The target is a response regulator receiver domain from an alphaproteobacterium, the kind of domain that bacteria switch by phosphorylating an aspartate. Its sequence: MAQVAVVSAVLIVEDEVFTREMAKMLVEEWGYHAHSASDADEAFAVLRSQTPINVLFTDIYLKKQVLGGLDVAREAVRRWPDIRVLYTTGNAASETLREQFVPGAGFIPKPYSPDQLKAALDGLTVQ

The binder is a nanobody, numbered straight along its chain rather than by an antibody scheme. The starting design: QVQLQESGGGLVQPGGSLRLSCAASGSISGVPIMGWYRQAPGKQREPVAISLNPDRLLYAEPVKGRFTISRDNAQNKVYLQMNSLKPEDTAVYYCWLLYREDNASSWGQGTQVTVSS

This is the structural model for those sequences.
Amino acid sequence: MAQVAVVSAVLIVEDEVFTREMAKMLVEEWGYHAHSASDADEAFAVLRSQTPINVLFTDIYLKKQVLGGLDVAREAVRRWPDIRVLYTTGNAASETLREQFVPGAGFIPKPYSPDQLKAALDGLTVQ
Amino acid sequence: QVQLQESGGGLVQPGGSLRLSCAASGSISGVPIMGWYRQAPGKQREPVAISLNPDRLLYAEPVKGRFTISRDNAQNKVYLQMNSLKPEDTAVYYCWLLYREDNASSWGQGTQVTVSS
Repeated sequence: MAQVAVVSAVLIVEDEVFTREMAKMLVEEWGYHAHSASDADEAFAVLRSQTPINVLFTDIYLKKQVLGGLDVAREAVRRWPDIRVLYTTGNAASETLREQFVPGAGFIPKPYSPDQLKAALDGLTVQ
Repeated sequence: QVQLQESGGGLVQPGGSLRLSCAASGSISGVPIMGWYRQAPGKQREPVAISLNPDRLLYAEPVKGRFTISRDNAQNKVYLQMNSLKPEDTAVYYCWLLYREDNASSWGQGTQVTVSS
């Protein structure tokens, strides 16, 4: 039986096109498989597919669904129990908001540097 | 280790143009991703224009149609042509390169752009 090489897959959920495409380009250059979604409904479609996702990188606030990133993260954990979650937002992440994070999730503020994103993703993935 | 030096900044009136240049101390022909970032007073550094291998260019919405990123691999330079400048473009502009080896980033020291009457 042939052994299949496993490459970590990242689902990027971001409604702003420039930010989404830049994240996808960086993530792919760093050797991950990148999938992207512009809203929560697209993210749910990917999470419910047969394509395994190892990391969810989601904006907390999505234009069509306030706090939609929290909903996407909860669905991601339900579908893929070992998934790692990384949140991002341009707003302040209050203690009340952080209490709604899935357990063990990471966070980076927007705007983030390429170095910040790389460190956060590398810290979440099993190498 | 590649060093980056920006030039071409300055004071310009609204509607004017500037061309920023970034000189790299080493070859950029193998660099997969490069770009320009800016930092306005009191704000965090943000990406402005990103180039992935000559055929894929991304621009932040506020600068689309006004700014153009380009590279000259023979001269190891990266450029940002800025047209129709607005006061909100006032910032320090930084050149950035991601090198394939160890995925190391290199940043320039920045060049000031001021758009004011």

No binding has been measured for anything here; every structure and every effect described is a computed prediction.

The site on the target joins two surfaces. One is a helical face where greasy side chains (F18, M22, M25, L26, W30) sit among acidic ones (E21, E29). The other is the stretch from P111 to D115, with K118 nearby. In the starting model, the binder's I50, L52 and L58 in CDR2 lie against the greasy helical face, and R56 forms a salt bridge with E21. P32 and I33 in CDR1 reach E29. From CDR3, W96 rests on P114, N103 touches W30 and K118, and S105 hydrogen-bonds to D115. The starting design is the first current lead.

## Trial 1: L58W and L98E

L58 in CDR2 nestles among the target's F18, E21, M22 and M25. L98 in CDR3 makes only light contact with L26, E29 and W30. Assume both substitutions are introduced. Is binding to the target predicted to drop?

Yes, it is predicted to drop by a wide margin, and the current lead stays. The model finds no trustworthy placement for this variant, so there are no new contacts to read. One plausible factor is that E98 brings a negative charge close to the target's own E29.

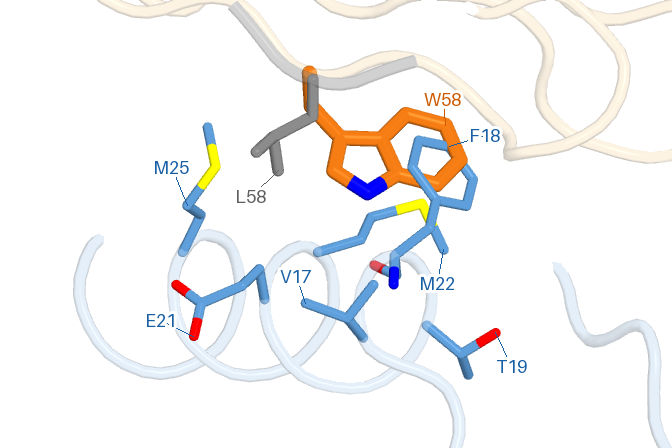
Close-up of L58W laid onto the earlier design's pose, with the old side chain gray, the new one orange, and the target's V17, F18, T19, E21, M22 and M25 blue. Throughout, dashed lines are the polar contacts of just the one model drawn; the text follows the consensus of the predictions, so the two can differ.

## Trial 2: L58K and N103D

L58 still sits against F18, E21, M22 and M25. N103 in CDR3 touches the target's W30 and K118. Would the variant with both substitutions bind the target better or worse than the current lead?

Much worse, by prediction, so the lead is unchanged. Again no reliable pose emerges. A charged lysine probably suits the greasy surroundings of position 58 poorly, though E21 is close by and the trial cannot separate K58 from D103.

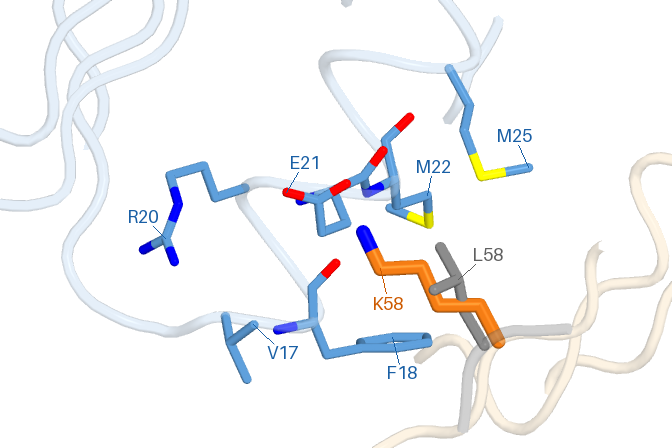
Close-up of L58K laid onto the earlier design's pose, with the target's V17, F18, R20, E21, M22 and M25.

## Trial 3: W96L and S105R

In CDR3, W96 lies against the target's P114 and S105 hydrogen-bonds to D115. True or false: the variant carrying both substitutions would outperform the current lead in binding the target?

False; it is predicted to underperform badly, and the lead stays. With no dependable pose, the cause is uncertain. Leucine is smaller than tryptophan and may cover P114 less well. Charge alone would not condemn R105, since it faces an acidic D115.

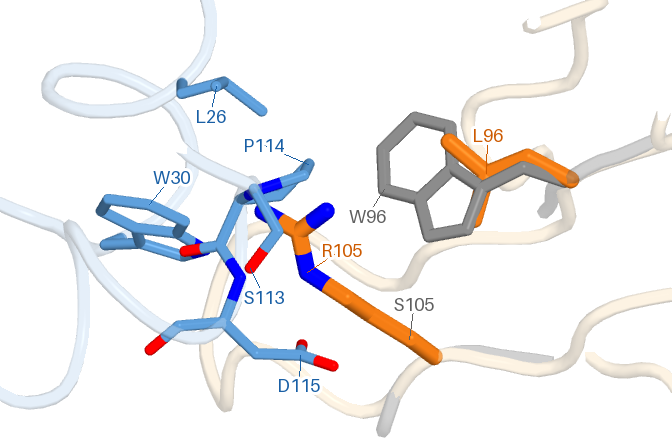
Close-up of W96L and S105R laid onto the earlier design's pose, with the target's L26, W30, S113, P114 and D115.

## Trial 4: L52K and R56Y

Both positions are in CDR2. L52 touches the target's M25, and R56 holds its salt bridge with E21. Suppose the current lead acquires both substitutions: which direction would binding move?

Upward, and by a large step, according to the prediction. This variant becomes the current lead. K52 still lies along M25, and Y56 replaces the salt bridge with a hydrogen bond to E21. Elsewhere W96 gains L26, while P32 loses E29, I33 loses L26 and P47 loses M22. This mixed tally does not explain so large a gain, and the pair cannot be split here.

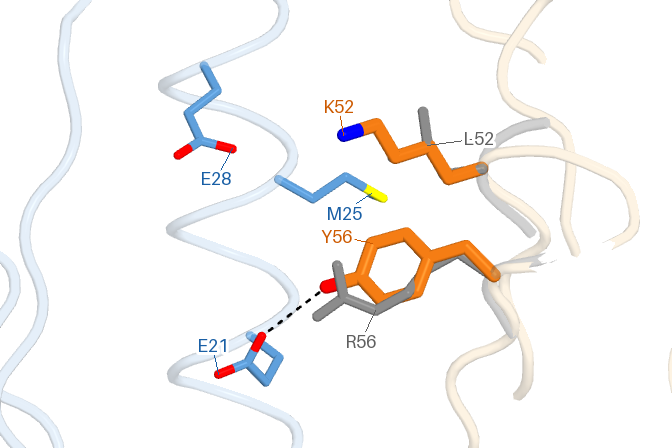
Close-up of L52K and R56Y, with the target's E21, M25 and E28.

## Trial 5: I50D and W96Y

In the new lead, I50 in CDR2 touches the target's M22 and M25, while W96 spans M22, L26 and P114. Choose one label for this pair of substitutions: beneficial, detrimental or neutral.

Detrimental, and strongly so in the prediction; the lead holds. D50 keeps only M25, and Y96 keeps only P114. I33, P47 and L58 each pick up a contact with the helix, yet the design still falls. A likely reason is that a negative charge at position 50 sits badly against methionines.

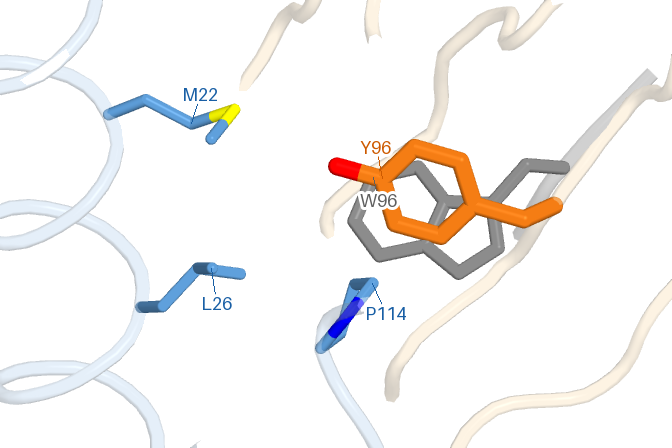
Close-up of W96Y, with the target's M22, L26 and P114.

## Trial 6: Y99W and N103L

Y99 in CDR3 has no lasting contact with the target. N103 touches W30 and K118. Assume both substitutions are introduced. Is binding predicted to drop?

No, it is predicted to stay about level, so the lead is kept. W99 still finds no steady partner, and L103 touches the same W30 and K118. Unchanged contacts fit an unchanged result.

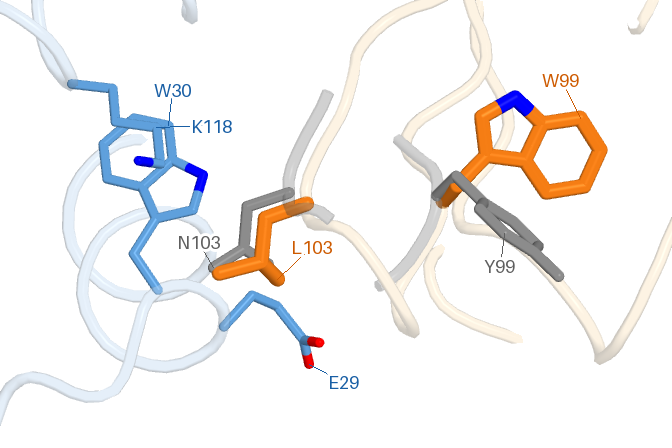
Close-up of Y99W and N103L, with the target's E29, W30 and K118.

## Trial 7: S29A and S105I

S29 in CDR1 has no steady target contact, while S105 hydrogen-bonds to D115. Would this variant bind the target better or worse than the current lead?

Better, the prediction says, and it becomes the current lead. A29 remains without a partner. I105 gives up the hydrogen bond but lies against both P114 and D115. P32 regains E29, I33 regains L26, and the side chain of Y37 hydrogen-bonds to the backbone of Y112. Greasy isoleucine probably suits P114 better than small, polar serine does, though S29A came along with it.

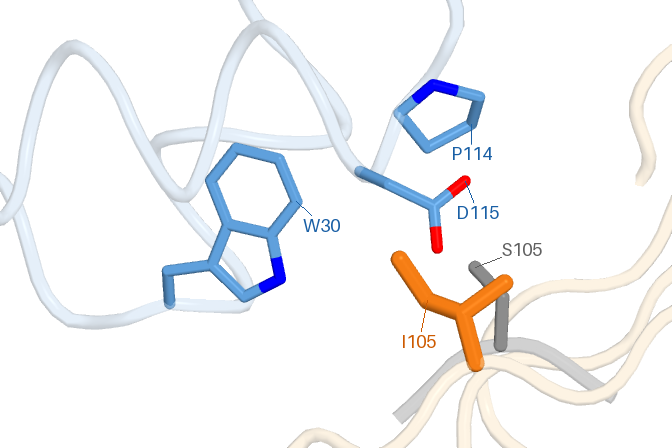
Close-up of S105I, with the target's W30, P114 and D115.

## Trial 8: L98F and R100N

Both positions are in CDR3. L98 now rests on the target's W30, and R100 forms a salt bridge with E29. True or false: this variant would outperform the current lead?

False; the two are predicted to tie, and the lead stays. F98 spreads over E29, W30 and K118, but N100 only grazes E29. N103 swaps its packing on W30 and K118 for a hydrogen bond to K118, and I50 trades F18 for L26. The wider aromatic contact may offset the lost salt bridge.

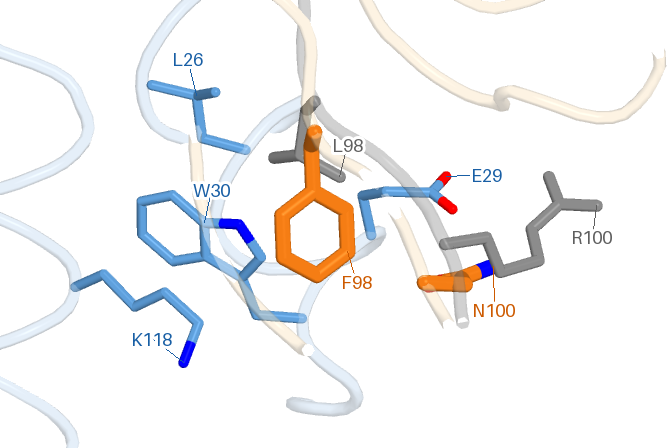
Close-up of L98F and R100N, with the target's L26, E29, W30 and K118.

## Trial 9: P32A and L57I

P32 in CDR1 touches the target's E29. L57 in CDR2 has no lasting contact. If the current lead takes on both substitutions, which way would binding move?

Upward, most likely; the predicted gain is plain, and this variant becomes the current lead. A32 still meets E29, and I57 still has no steady partner. I50 adds L26 and L58 adds M22, while Y56 loses its hydrogen bond to E21. The contacts offer no clear reason for the gain.

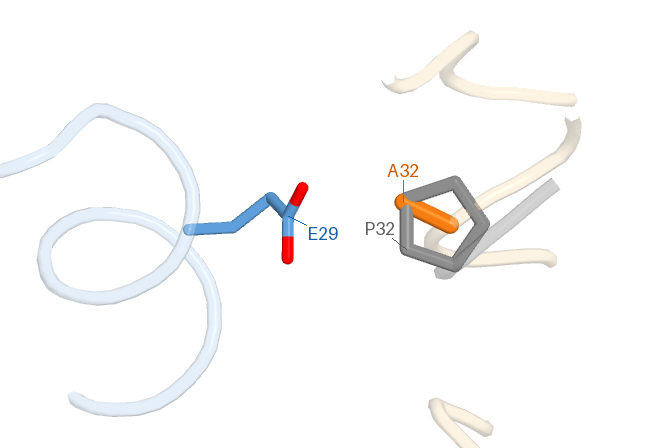
Close-up of P32A, with the target's E29.

## Trial 10: E101R and N103L

E101 in CDR3 makes no steady contact with the target, and N103 touches W30 and K118. Which label fits the pair: beneficial, detrimental or neutral?

Neutral, by prediction, so the lead stays. R101 remains without a partner despite its reversed charge, and L103 again touches W30 and K118. Position 101 is probably too detached from the target for its charge to matter much.

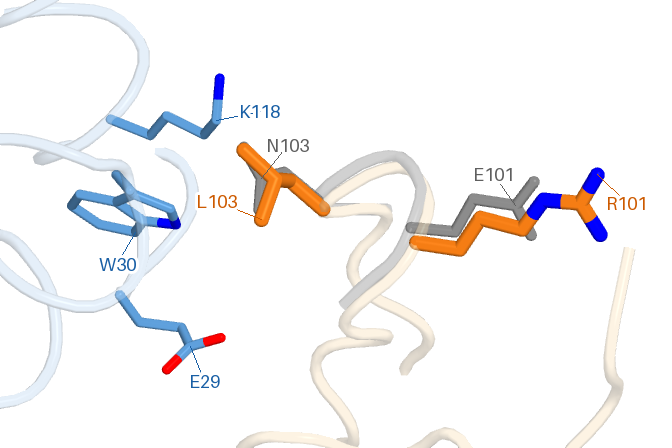
Close-up of E101R and N103L, with the target's E29, W30 and K118.

## Trial 11: I33F and Y59F

I33 in CDR1 touches the target's M25, L26 and E29. Y59 in CDR2 only brushes F18. Assume both substitutions are made. Is binding predicted to drop?

Yes, it is predicted to drop, and the lead stays. F33 keeps all three contacts, and F59 still just brushes F18. Nearby, however, K52 loses M25 and its salt bridge with E29, and L58 loses M22, while Y37 gains M22. The bulkier phenylalanine at 33 may disturb its neighbors.

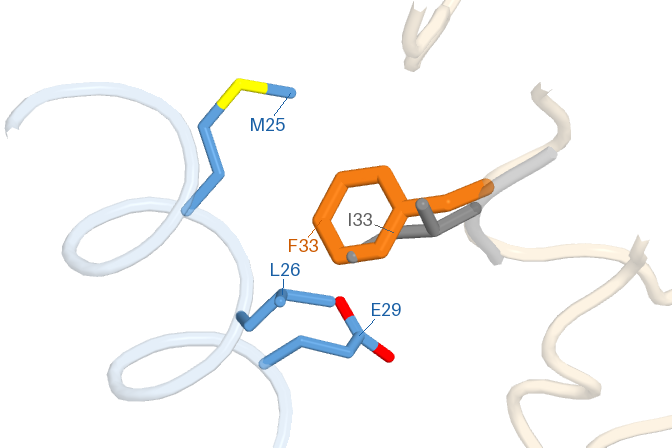
Close-up of I33F, with the target's M25, L26 and E29.

## Trial 12: I33F and I50K

I33 touches M25, L26 and E29, and I50 touches M22, M25 and L26. Would the double variant bind the target better or worse than the current lead?

Much worse, the prediction says, and the lead is unchanged. No convincing pose is found. Lysine's charge is probably a poor match for the greasy trio around position 50, though F33 may contribute.

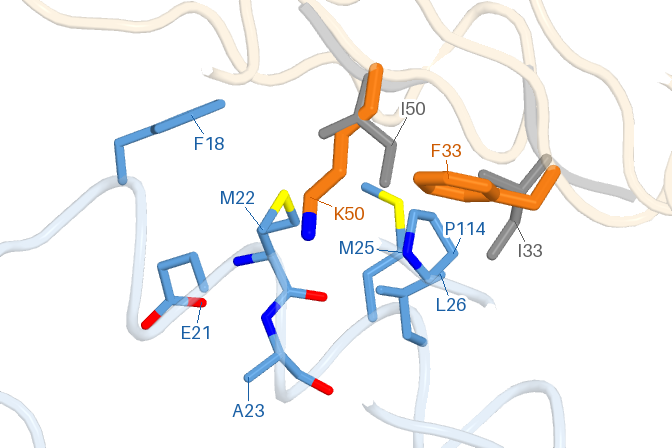
Close-up of I33F and I50K laid onto the earlier design's pose, with the target's F18, E21, M22, A23, M25, L26 and P114.

## Trial 13: I33S and I50L

The same two isoleucines change again, still facing M22, M25, L26 and E29 between them. True or false: this variant would outperform the current lead?

False; it is predicted to fall far short, so the lead stays. S33 only grazes M25 and E29. L50 holds M22 and M25 and gains F18, but loses L26. New contacts from Y56 to E21, L98 to E29 and W107 to D115 do not rescue it, and L58 loses M25. Serine is likely too small and polar to fill isoleucine's place.

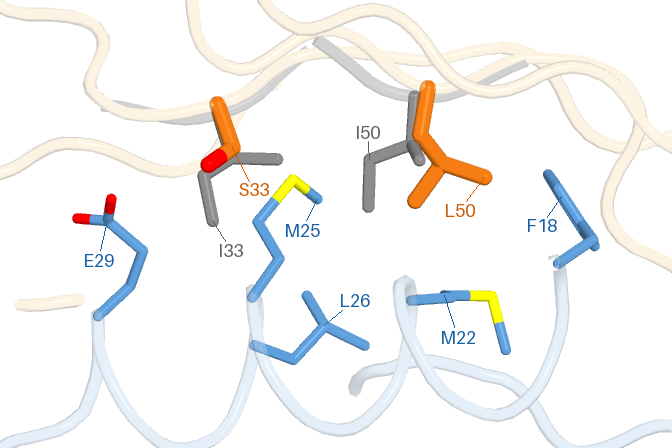
Close-up of I33S and I50L, with the target's F18, M22, M25, L26 and E29.

## Trial 14: I33M and S51M

I33 keeps its place on M25, L26 and E29, and S51 in CDR2 lightly touches M25. Suppose the current lead acquires both substitutions: which direction would binding move?

Downward, in the prediction, and the lead stays. M33 retains all three contacts, M51 has no steady one, and I50 loses L26. Methionine is greasy too, so greasiness alone does not seem to be enough at 33; the contacts say little more.

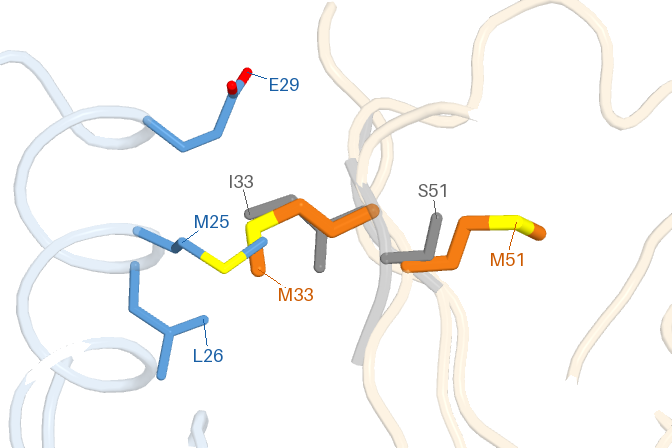
Close-up of I33M and S51M, with the target's M25, L26 and E29.

## Trial 15: Y56R and N103H

Y56 in CDR2 now touches only the target's M25, and N103 touches W30 and K118. Is this pair beneficial, detrimental or neutral?

Neutral, as predicted, so the lead stays. R56 still lies against M25. H103 keeps W30 and K118, and its side chain adds a hydrogen bond to the backbone of E29. That extra bond brings no visible gain.

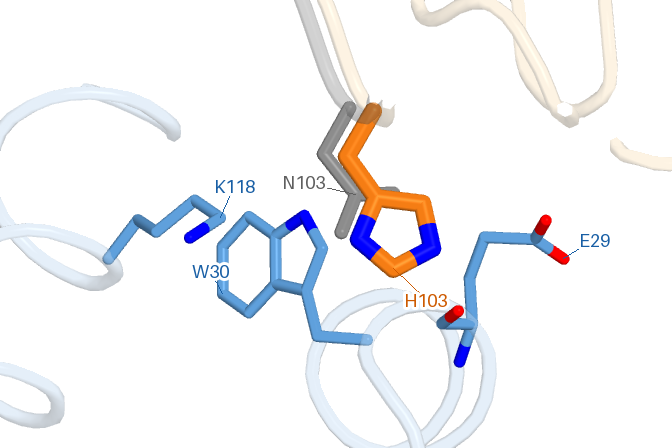
Close-up of N103H, with the target's E29, W30 and K118.

## Trial 16: L58A and Y59M

L58 touches F18, E21, M22 and M25, and Y59 brushes F18. Assume both substitutions are introduced. Is binding predicted to drop?

No, it is predicted to stay about level, and the lead is kept. A58 reaches only F18, and M59 still just brushes it. The lost contacts would suggest a decline, so they do not explain this result.

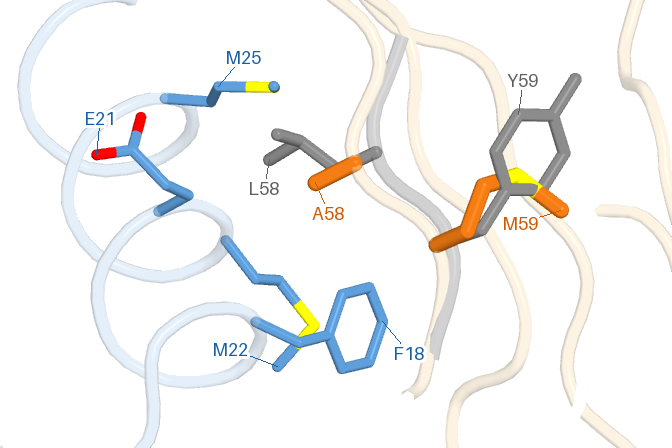
Close-up of L58A and Y59M, with the target's F18, E21, M22 and M25.

## Trial 17: L58F and L98M

L58 covers F18, E21, M22 and M25, and L98 rests on W30. Would this variant bind better or worse than the current lead?

Neither; the two are predicted to be about the same, and the lead stays. F58 keeps F18, E21 and M25 but not M22, while M98 holds W30 and adds E29. Both replacements are greasy, which probably suits these surroundings.

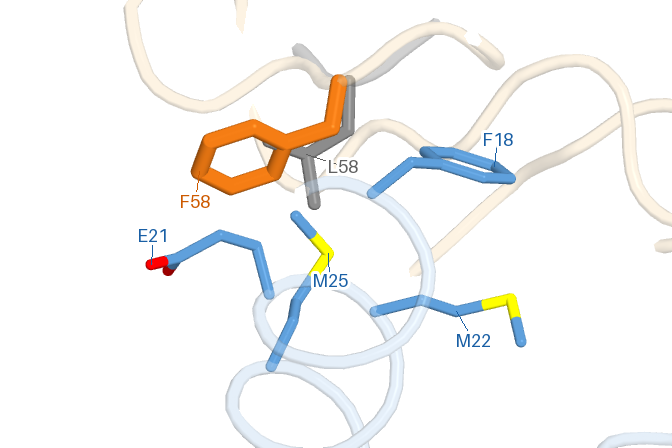
Close-up of L58F, with the target's F18, E21, M22 and M25.

## What this target wants from a binder

The best design overall is the lead set in trial 9, predicted to bind far better than the start. It carries S29A, P32A, L52K, R56Y, L57I and S105I: QVQLQESGGGLVQPGGSLRLSCAASGSIAGVAIMGWYRQAPGKQREPVAISKNPDYILYAEPVKGRFTISRDNAQNKVYLQMNSLKPEDTAVYYCWLLYREDNAISWGQGTQVTVSS

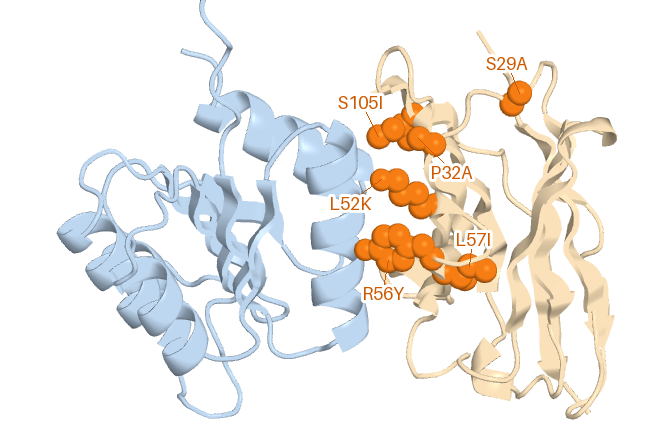
The whole final complex, target pale blue and binder pale orange, with the side chains that differ from the start shown as orange spheres.

The predictions favor a greasy core against the target's helical face. Position 50 is best left as isoleucine: both charged replacements, D50 and K50, came in pairs that fell far. Position 33 also favors isoleucine, since phenylalanine, serine and methionine all appeared in losing pairs.

Position 58 is more forgiving. Alanine and phenylalanine held level, while lysine and tryptophan appeared only in failing pairs. At 98, leucine, phenylalanine and methionine look interchangeable, but glutamate is a risk near E29.

Around P114, the predictions favor tryptophan at 96 and a greasy isoleucine at 105. Leucine or tyrosine at 96, and arginine at 105, occurred in pairs that did badly.

K52 suits a site with both greasy and acidic residues: in the final model it touches M25 and forms a salt bridge with E29. It arrived with Y56, but arginine at 56 later held level, a hint that K52 matters more.

Position 103 accepts asparagine, leucine or histidine; aspartate is in doubt. Positions 99 and 101, away from steady contact, offer little leverage. Most substitutions came in pairs, so these lessons are leanings rather than rules.